Substitutions in a nanobody designed against methylmalonyl-CoA epimerase

The starting design was a 122-residue nanobody modelled against a bacterial methylmalonyl-CoA epimerase. All structures and binding effects described here came from calculation, not experiment.

Target sequence: MIKRVDHLGVAVPDLDGAVEVWRDVLGLELEGYETVADQGVRVAKLKAGDDIIELLEPMSADSPIAKFLGKRGAGMHHLCLEVDDLESTLARFKERGLALIDEVPRIGAGGHRIAFVHPRSTGGVLVELSELAS

Starting nanobody: EVQLQASGGGFVQPGGSLRLSCAASGADDDDGRVGWFRQAPGKEREFVSAIYDFPIAVHYYADSVKGRFTISRDNSKNTVYLQMNSLRAEDTATYYCAWTEGFSPGKDWEYWGQGTQVTVSS

Predicted complex (target, then binder):
């Protein structure tokens, strides 16, 4: 069962420039930076109250974020939803015919169990499912 | 129409390296995966590696090649590479690249390139 929105990922070509807008103009609180090596991205995490916005900068032209920027421009890359049981959620989604990028959980950034739903099934939004820590 | 061209095979000594290339045309990157398979004489074709790199990166490896082979993509050339390091005699096979469209539940790979021979021998 989906419990809440965990975070929103936003693809940007220049992380420092984007942080100036989101933190200094929009007023979000910068929590810190992170590198996600398997995706080739540098991440800035910003809080709006309890909610997280992740700004995603490609570290190289080979990053899927660089490809996203070239095809779609800067903008929303993915929505992450927290679930209580990832295996049962994926099984139900598969039974209902959703296009799953990950049919079984894998380990994502920070060691959380995750899986992605292809944007073809959700009207163009890449959905990440992240399991609650037990 | 999807067209695939595999290249880069050759003769190499054990412990050596080769890089295979799979040039794809007519494939929609947003909806598909590129994979590498191999077939030794008298054996069934087996999965080696696959890449899905939009909108996120997912790389797959058979256990027998994990840590030795690396799959990658050059977006500017629309080419998928398989870097094969620490080659062993049992890696000798004809290597094929393949493409499958979409994320349908089916497992069949739809389009296949011609094979490129990799021979690892002293």
């Amino acid at each position: 069962m989906i419990k809440r929105v965990d975070h929103l990922g936003v693809a940007v070509p220049d992380l420092d420039g984007a942080v100036e807008v989101w933190r200094d103009v929009l007023g979000l609180e910068l929590e810190g930076y992170e590198t996600v090596a398997d995706q080739g991205v540098r991440v800035a995490k910003l809080k709006a109250g309890d909610d997280i916005i992740e700004l995603l900068e490609p570290m190289s032209a080979d990053s899927p974020i660089a490809k996203f920027l070239g095809k779609r421009g800067a903008g929303m890359h993915h929505l992450c939803l927290e679930v209580d049981d990832l295996e049962s959620t994926l099984a139900r989604f598969k039974e209902r015919g959703l296009a799953l990028i990950d049919e079984v959980p894998r380990i994502g950034a920070g060691g959380h169990r995750i899986a992605f739903v292809h944007p073809r099934s959700t009207g163009g939004v890449l959905v990440e499912l992240s399991e609650l820590a037990s | 129409e999807v067209q695939l061209q595999a290249s880069g095979g050759g003769f190499v000594q054990p412990g050596g390296s080769l890089r295979l290339s799979c040039a794809a045309s007519g494939a929609d990157d947003d909806d598909g995966r590129v994979g590498w398979f191999r077939q030794a004489p008298g054996k069934e074709r087996e999965f080696v590696s696959a890449i899905y790199d939009f909108p996120i990166a997912v790389h797959y490896y058979a256990d027998s090649v994990k840590g030795r082979f690396t799959i990658s993509r050059d977006n500017s050339k629309n080419t998928v590479y398989l870097q094969m390091n620490s080659l062993r005699a049992e890696d000798t096979a004809t290597y094929y690249c393949a493409w499958t469209e979409g994320f349908s539940p089916g497992k069949d790979w739809e389009y296949w390139g011609q094979g490129t021979q990799v021979t690892v021998s002293s």

Residues are numbered sequentially along each chain, not by an antibody scheme. In CDR1, the nanobody's Asp29, Asp30 and Asp31 formed salt bridges with the target's Lys67, Lys71 and Arg120, respectively. CDR2 spanned a helical patch (target Pro64, Lys67, Phe68 and Lys71) and a largely hydrophobic surface (target Ile101, Phe116, His118 and Leu126). From CDR3, Phe103 lay against the target's Ala99–Ile101 loop and His118. Each mutant was built on and compared with the template, meaning the best design up to that point, and all substitutions were in the nanobody.

1. The Val58→Met mutant was predicted to bind worse than the template. Valine had rested against the target's Ile101, whereas the methionine mutant could not be placed reliably. A long, flexible side chain may have suited this spot less well than a compact one.

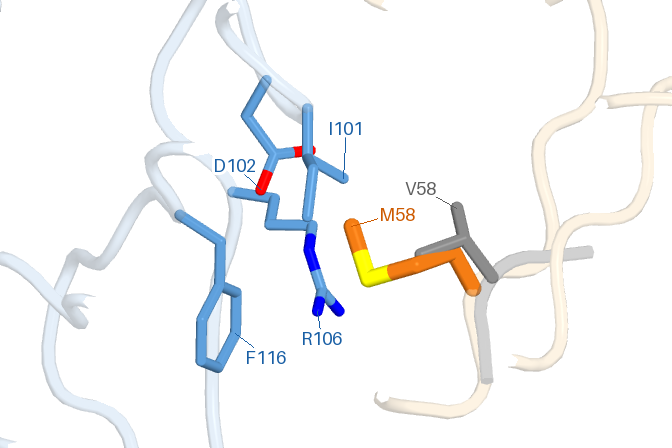
Val58→Met near target Ile101, Asp102, Arg106 and Phe116, with the old side chain gray, the new one orange and target residues blue. Only one of the repeated predictions is pictured each time, with dashes for its possible hydrogen bonds; the text follows the consensus of the predictions, so the two can differ.

2. For Ile56→Met, the prediction was a loss of affinity. Isoleucine had touched the target's Ile101 and Phe116, and with methionine the binding mode became uncertain. Both residues are hydrophobic, so shape probably mattered as well.

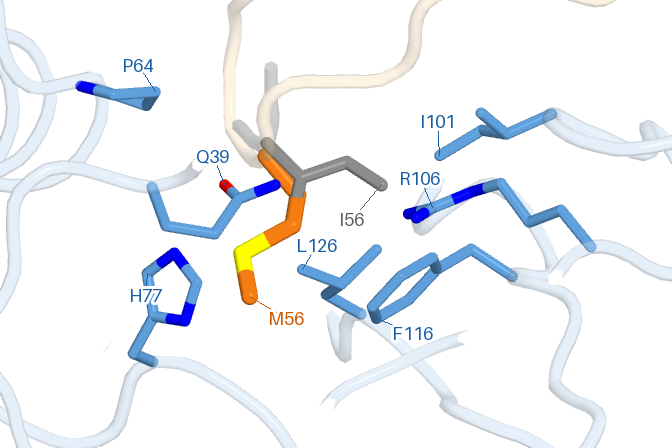
Ile56→Met with target Gln39, Ile101, Phe116 and Leu126.

3. Introducing Ile56→Arg decreased the predicted affinity, and no dependable complex emerged. A long, charged side chain was presumably a poor replacement for isoleucine against the target's nonpolar Ile101 and Phe116.

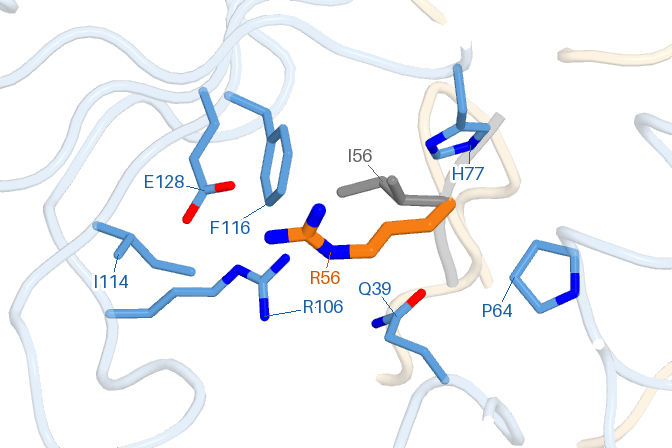
Ile56→Arg, laid onto the earlier design's pose, with target Gln39, Arg106, Phe116 and Glu128.

4. With Ile56→Leu, modelled binding came out weaker than for the template, again without a trustworthy placement. Leucine has the same size as isoleucine but branches one carbon farther out. This suggested that the fit against target Ile101 and Phe116 depended on isoleucine's β-branched shape.

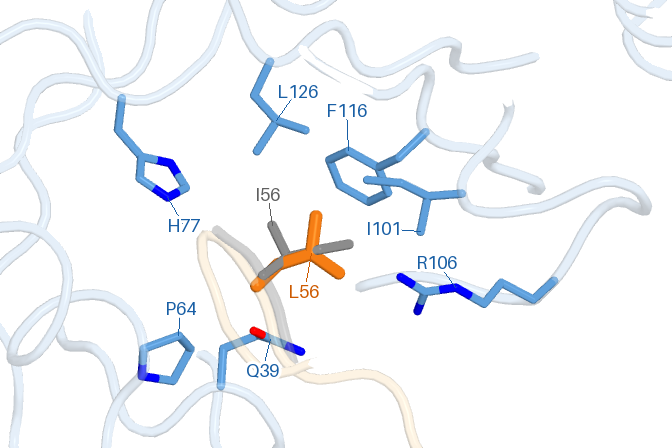
Ile56→Leu with target Gln39, Ile101, Phe116 and Leu126.

5. The Asp29→Gln + Phe54→Asp mutant was predicted to bind worse. Asp29 had paired with the target's Lys67, and Phe54 had lain against Lys67, Phe68 and Lys71. The mutant lacked both that carboxylate and the ring, and its position on the target was unresolved. Either substitution could have been responsible.

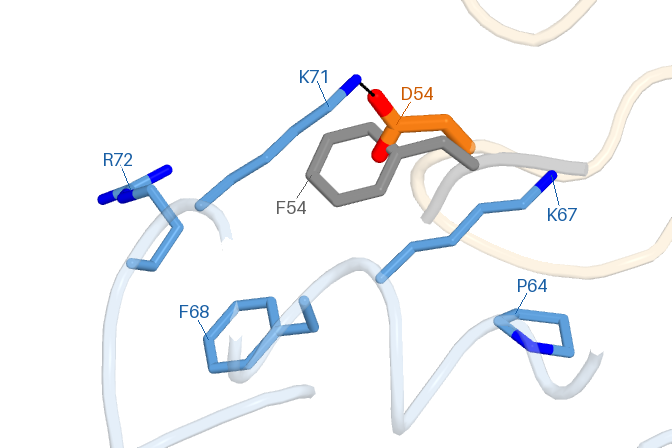
Phe54→Asp with target Pro64, Lys67, Phe68 and Lys71.

6. Tyr52→Trp gave a predicted loss of affinity. Tyrosine had contacted the target's Ile101 and His118 and hydrogen-bonded to the histidine. The tryptophan mutant found no convincing orientation, perhaps because the larger indole did not fit the same space.

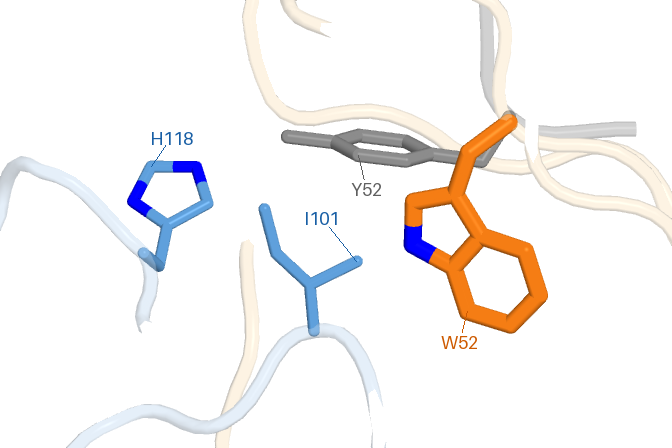
Tyr52→Trp with target Ile101 and His118.

7. Introducing Tyr52→Glu lowered the computed affinity and left the arrangement of the complex in doubt. Glutamate can accept hydrogen bonds, but it probably could not replace the ring's contact with target Ile101 and His118.

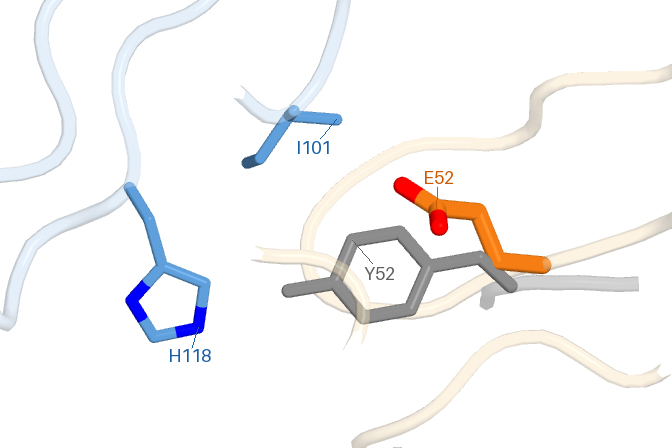
Tyr52→Glu with target Ile101 and His118.

8. With Ala57→Leu, predicted binding came out stronger, and this mutant became the template. Like alanine, leucine made a backbone hydrogen bond to the target's Gln39 and touched Pro64. The larger side chain plausibly covered more of the proline ring. The gain came despite the loss of the salt bridge from nanobody Asp29 to target Lys67.

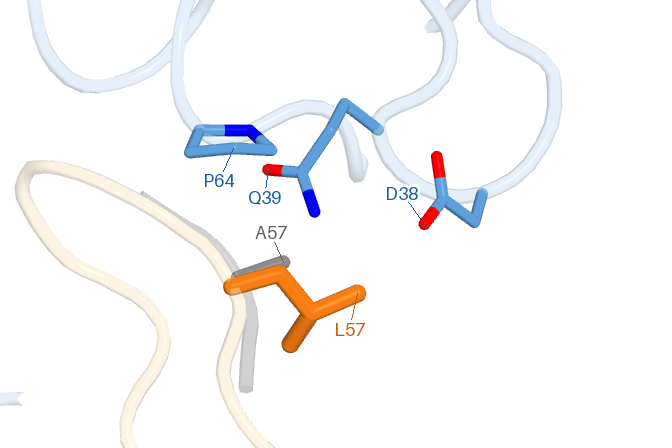
Ala57→Leu with target Asp38, Gln39 and Pro64.

9. The Tyr52→Trp + Pro55→Lys mutant was predicted to bind worse than the new template and could not be positioned with confidence. Tyr52 had engaged target Ile101 and His118, while Pro55 had touched Leu126 and made a backbone hydrogen bond to His77. Losing proline may have loosened the loop, but tryptophan had already been unfavorable alone, so the effect of lysine remained unknown.

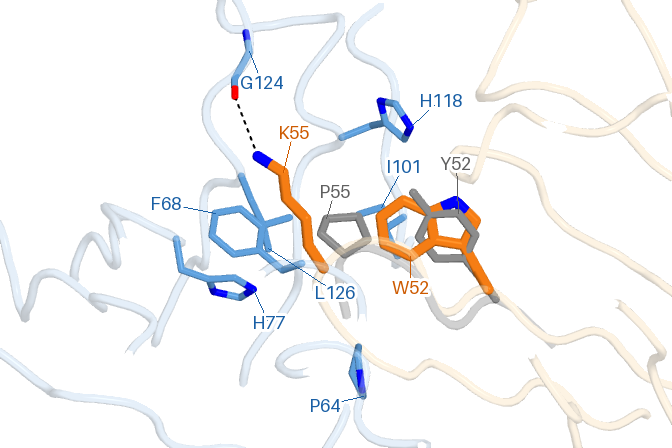
Tyr52→Trp + Pro55→Lys with target His77, Ile101, His118 and Leu126.

10. For Asp53→Glu, the prediction was a gain of affinity, and the substitution was carried forward. Both acids formed a salt bridge with the target's Lys67, although glutamate's extra methylene may have allowed an easier approach. Elsewhere, nanobody Asp29 paired with target Lys71, Pro105 met target Gly97, and the framework's Arg73 no longer sat close to the like-charged Lys67. Any of these could have contributed.

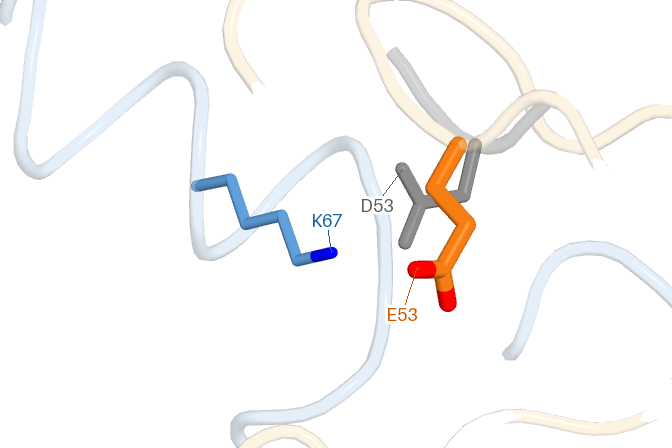
Asp53→Glu with target Lys67.

11. Introducing Tyr52→Val + Glu53→Leu decreased the predicted affinity. Valine still touched the target's Ile101 but lost the hydrogen bond to His118. Leucine gave up the salt bridge to Lys67 and only grazed Pro64, and the Asp29 bridge to target Lys71 disappeared. New contacts from the nanobody's Pro55 and Val58 apparently did not compensate, and the loss could not be assigned to either substitution alone.

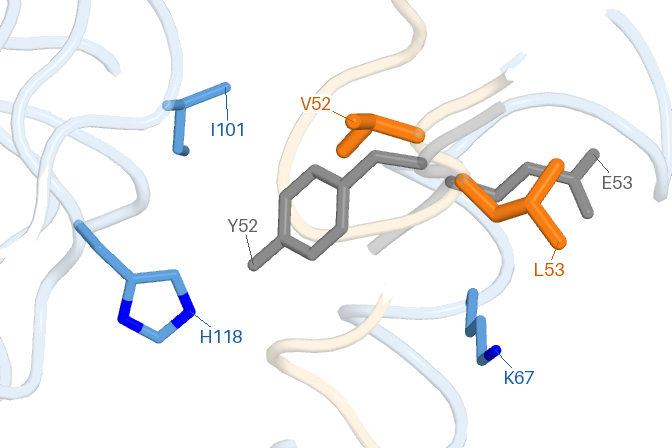
Tyr52→Val + Glu53→Leu with target Lys67, Ile101 and His118.

12. With Glu53→Phe, modelled binding came out stronger, making this the next template. In place of a salt bridge to the target's Lys67, the ring lay across Asp62, Ser63, Pro64 and Lys67. Broad contact with this loop and the start of the helix seemed to be worth more than the ion pair. Nanobody Asp30 now paired with Lys67, while the Asp29 bridge to target Lys71 and the Ile56 contact with target Ile101 were lost.

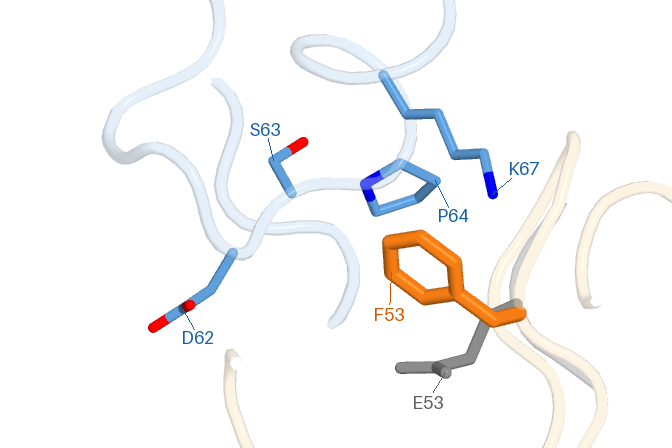
Glu53→Phe with target Asp62, Ser63, Pro64 and Lys67.

13. The Phe103→Leu mutant was predicted to bind worse. Phenylalanine had contacted the target's Ile101 and His118, with a backbone hydrogen bond to Arg120. Leucine kept the first two, added Ala99 and Leu100, and lost that bond, while nanobody Asn75 gained one to the backbone of target Asp62. Touching more residues was not enough, possibly because a flat ring better matched His118 or better positioned the backbone.

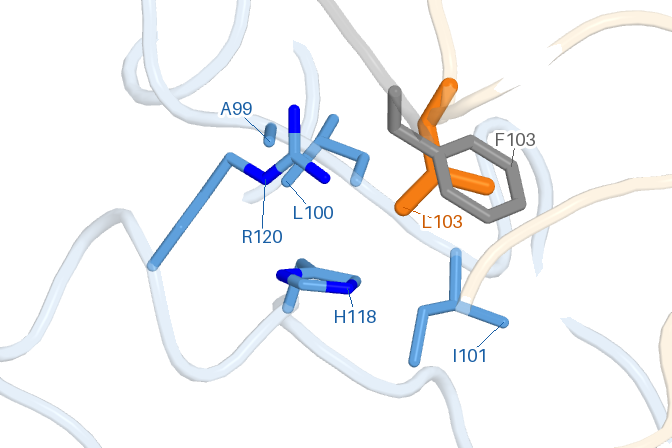
Phe103→Leu with target Ala99, Leu100, Ile101, His118 and Arg120.

14. For Ile56→Arg, now on the updated template, the prediction was a large loss of affinity. Isoleucine here sat against the target's Gln39 and Phe116, and arginine once more gave no credible complex. The intervening substitutions had apparently made this site no more tolerant of a long, charged side chain.

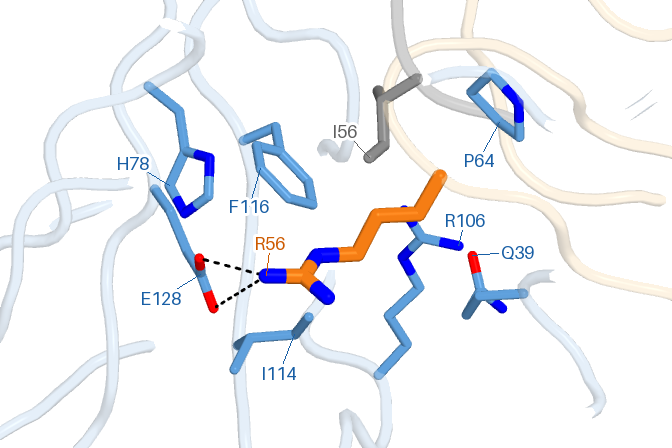
Ile56→Arg with target Gln39, Arg106, Phe116 and Glu128.

15. Introducing Tyr52→Lys reduced the computed affinity. Lysine kept contact with the target's Ile101, presumably through its aliphatic stem, but did not hydrogen-bond to His118. Nearby contacts rearranged: Pro55 and Ile56 reached target Ile101, while Phe103 left it, Asp31 left target His118 and Ile56 left target Gln39. The framework's Asp74 also approached the like-charged target Asp62. Tyrosine's particular shape may have helped to seat the surrounding loops.

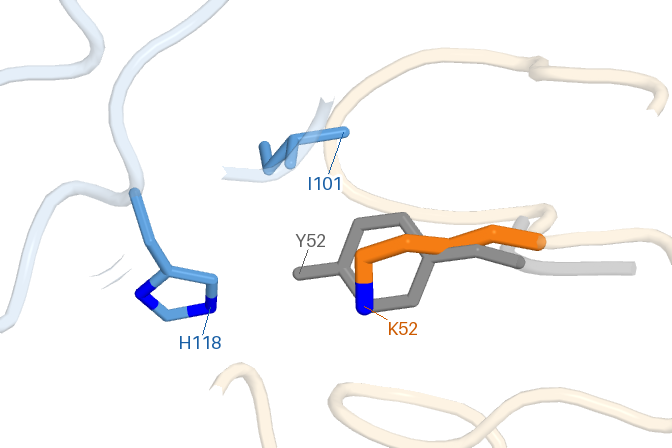
Tyr52→Lys with target Ile101 and His118.

16. With Leu57→Gly + Val58→Ile, predicted binding came out weaker. Glycine retained the backbone hydrogen bond to the target's Gln39 but lost Pro64, and isoleucine touched Arg106 instead of Ile101. The nanobody's Tyr52 and Tyr60 lost hydrogen bonds, while Arg33 and Asn75 gained others. The result was consistent with a useful leucine contact at Pro64, although the two substitutions were not separated.

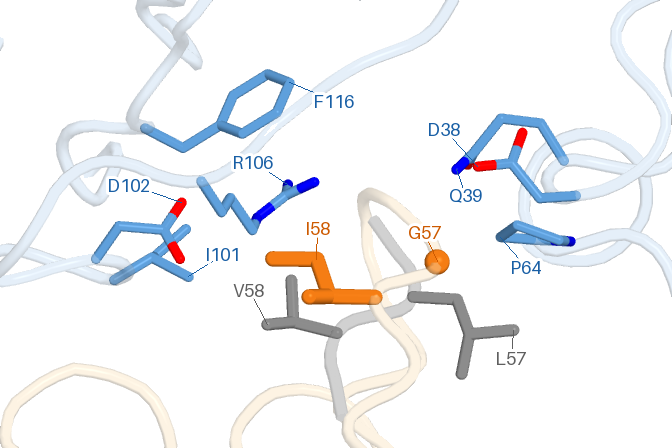
Leu57→Gly + Val58→Ile with target Gln39, Pro64, Ile101 and Arg106.

17. The Phe53→Tyr mutant was predicted to bind about as well as the template, so phenylalanine stayed. Tyrosine covered the same target residues, Asp62, Ser63, Pro64 and Lys67, and added hydrogen bonds to the backbone of Asp62 and Ser63. These may only have repaid the cost of removing water from the polar groups, leaving the ring as the useful feature.

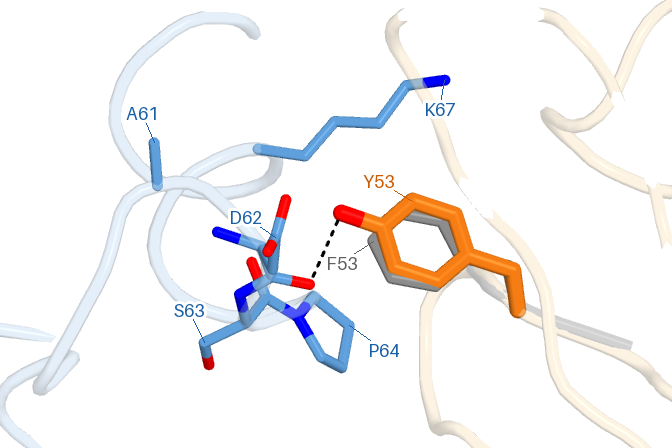
Phe53→Tyr with target Asp62, Ser63, Pro64 and Lys67.

18. For Phe54→Tyr + Glu101→Arg, the prediction was a gain of affinity, and both were retained. Tyrosine lay against the target's Lys67, Phe68 and Lys71, as phenylalanine had. The nanobody's residue 101, in CDR3, made no persistent target contact as either glutamate or arginine. Asn75 gained contact with target Asp62 and Phe103 with target Leu100, while the Asp30 bridge to Lys67 and the Tyr52 hydrogen bond to His118 were lost. The contacts did not clearly explain the gain, and neither substitution could be credited alone.

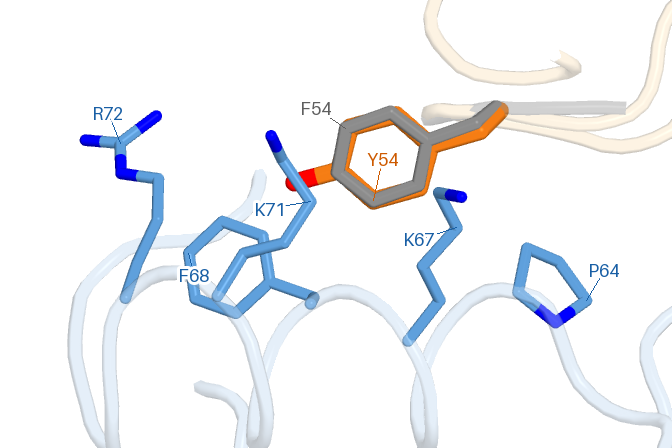
Phe54→Tyr with target Pro64, Lys67, Phe68 and Lys71.

That mutant was the best design overall. It differed from the start by Asp53→Phe + Phe54→Tyr + Ala57→Leu + Glu101→Arg, had a confidently modelled interface, and was predicted to bind far better.

Final nanobody: EVQLQASGGGFVQPGGSLRLSCAASGADDDDGRVGWFRQAPGKEREFVSAIYFYPILVHYYADSVKGRFTISRDNSKNTVYLQMNSLRAEDTATYYCAWTRGFSPGKDWEYWGQGTQVTVSS

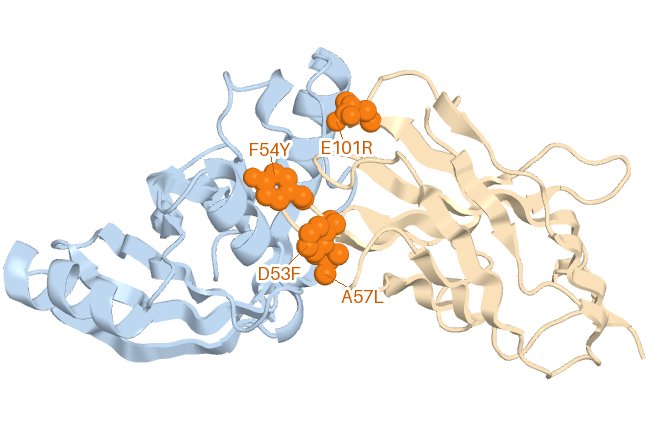
The whole final complex, with the target pale blue, the nanobody pale orange and the side chains that differ from the start as orange spheres.

Taken together, the predictions favored an interface carried mainly by CDR2. On the helical side, they preferred an aromatic ring at nanobody position 53, either phenylalanine or tyrosine, across target Asp62–Pro64 and Lys67. The best design had another ring at 54, against target Lys67, Phe68 and Lys71, and leucine at 57 was preferred to alanine beside target Pro64. The CDR1 acids at 29 and 30 complemented the target's lysines, although their salt bridges came and went as the designs improved.

On the hydrophobic side, the predictions favored keeping isoleucine at 56 against target Phe116, tyrosine at 52 and valine at 58 against target Ile101, and phenylalanine at 103 against target Ile101 and His118. Tyr52 seemed to be valued for its fit, since the best design lacked its hydrogen bond. Pro55 was retained beside target His77 and Leu126 but was never varied alone. The predictions argued against charged residues at 52 and 56, above all arginine at 56, and against even conservative swaps on this surface: tryptophan at 52, leucine or methionine at 56, methionine at 58 and leucine at 103.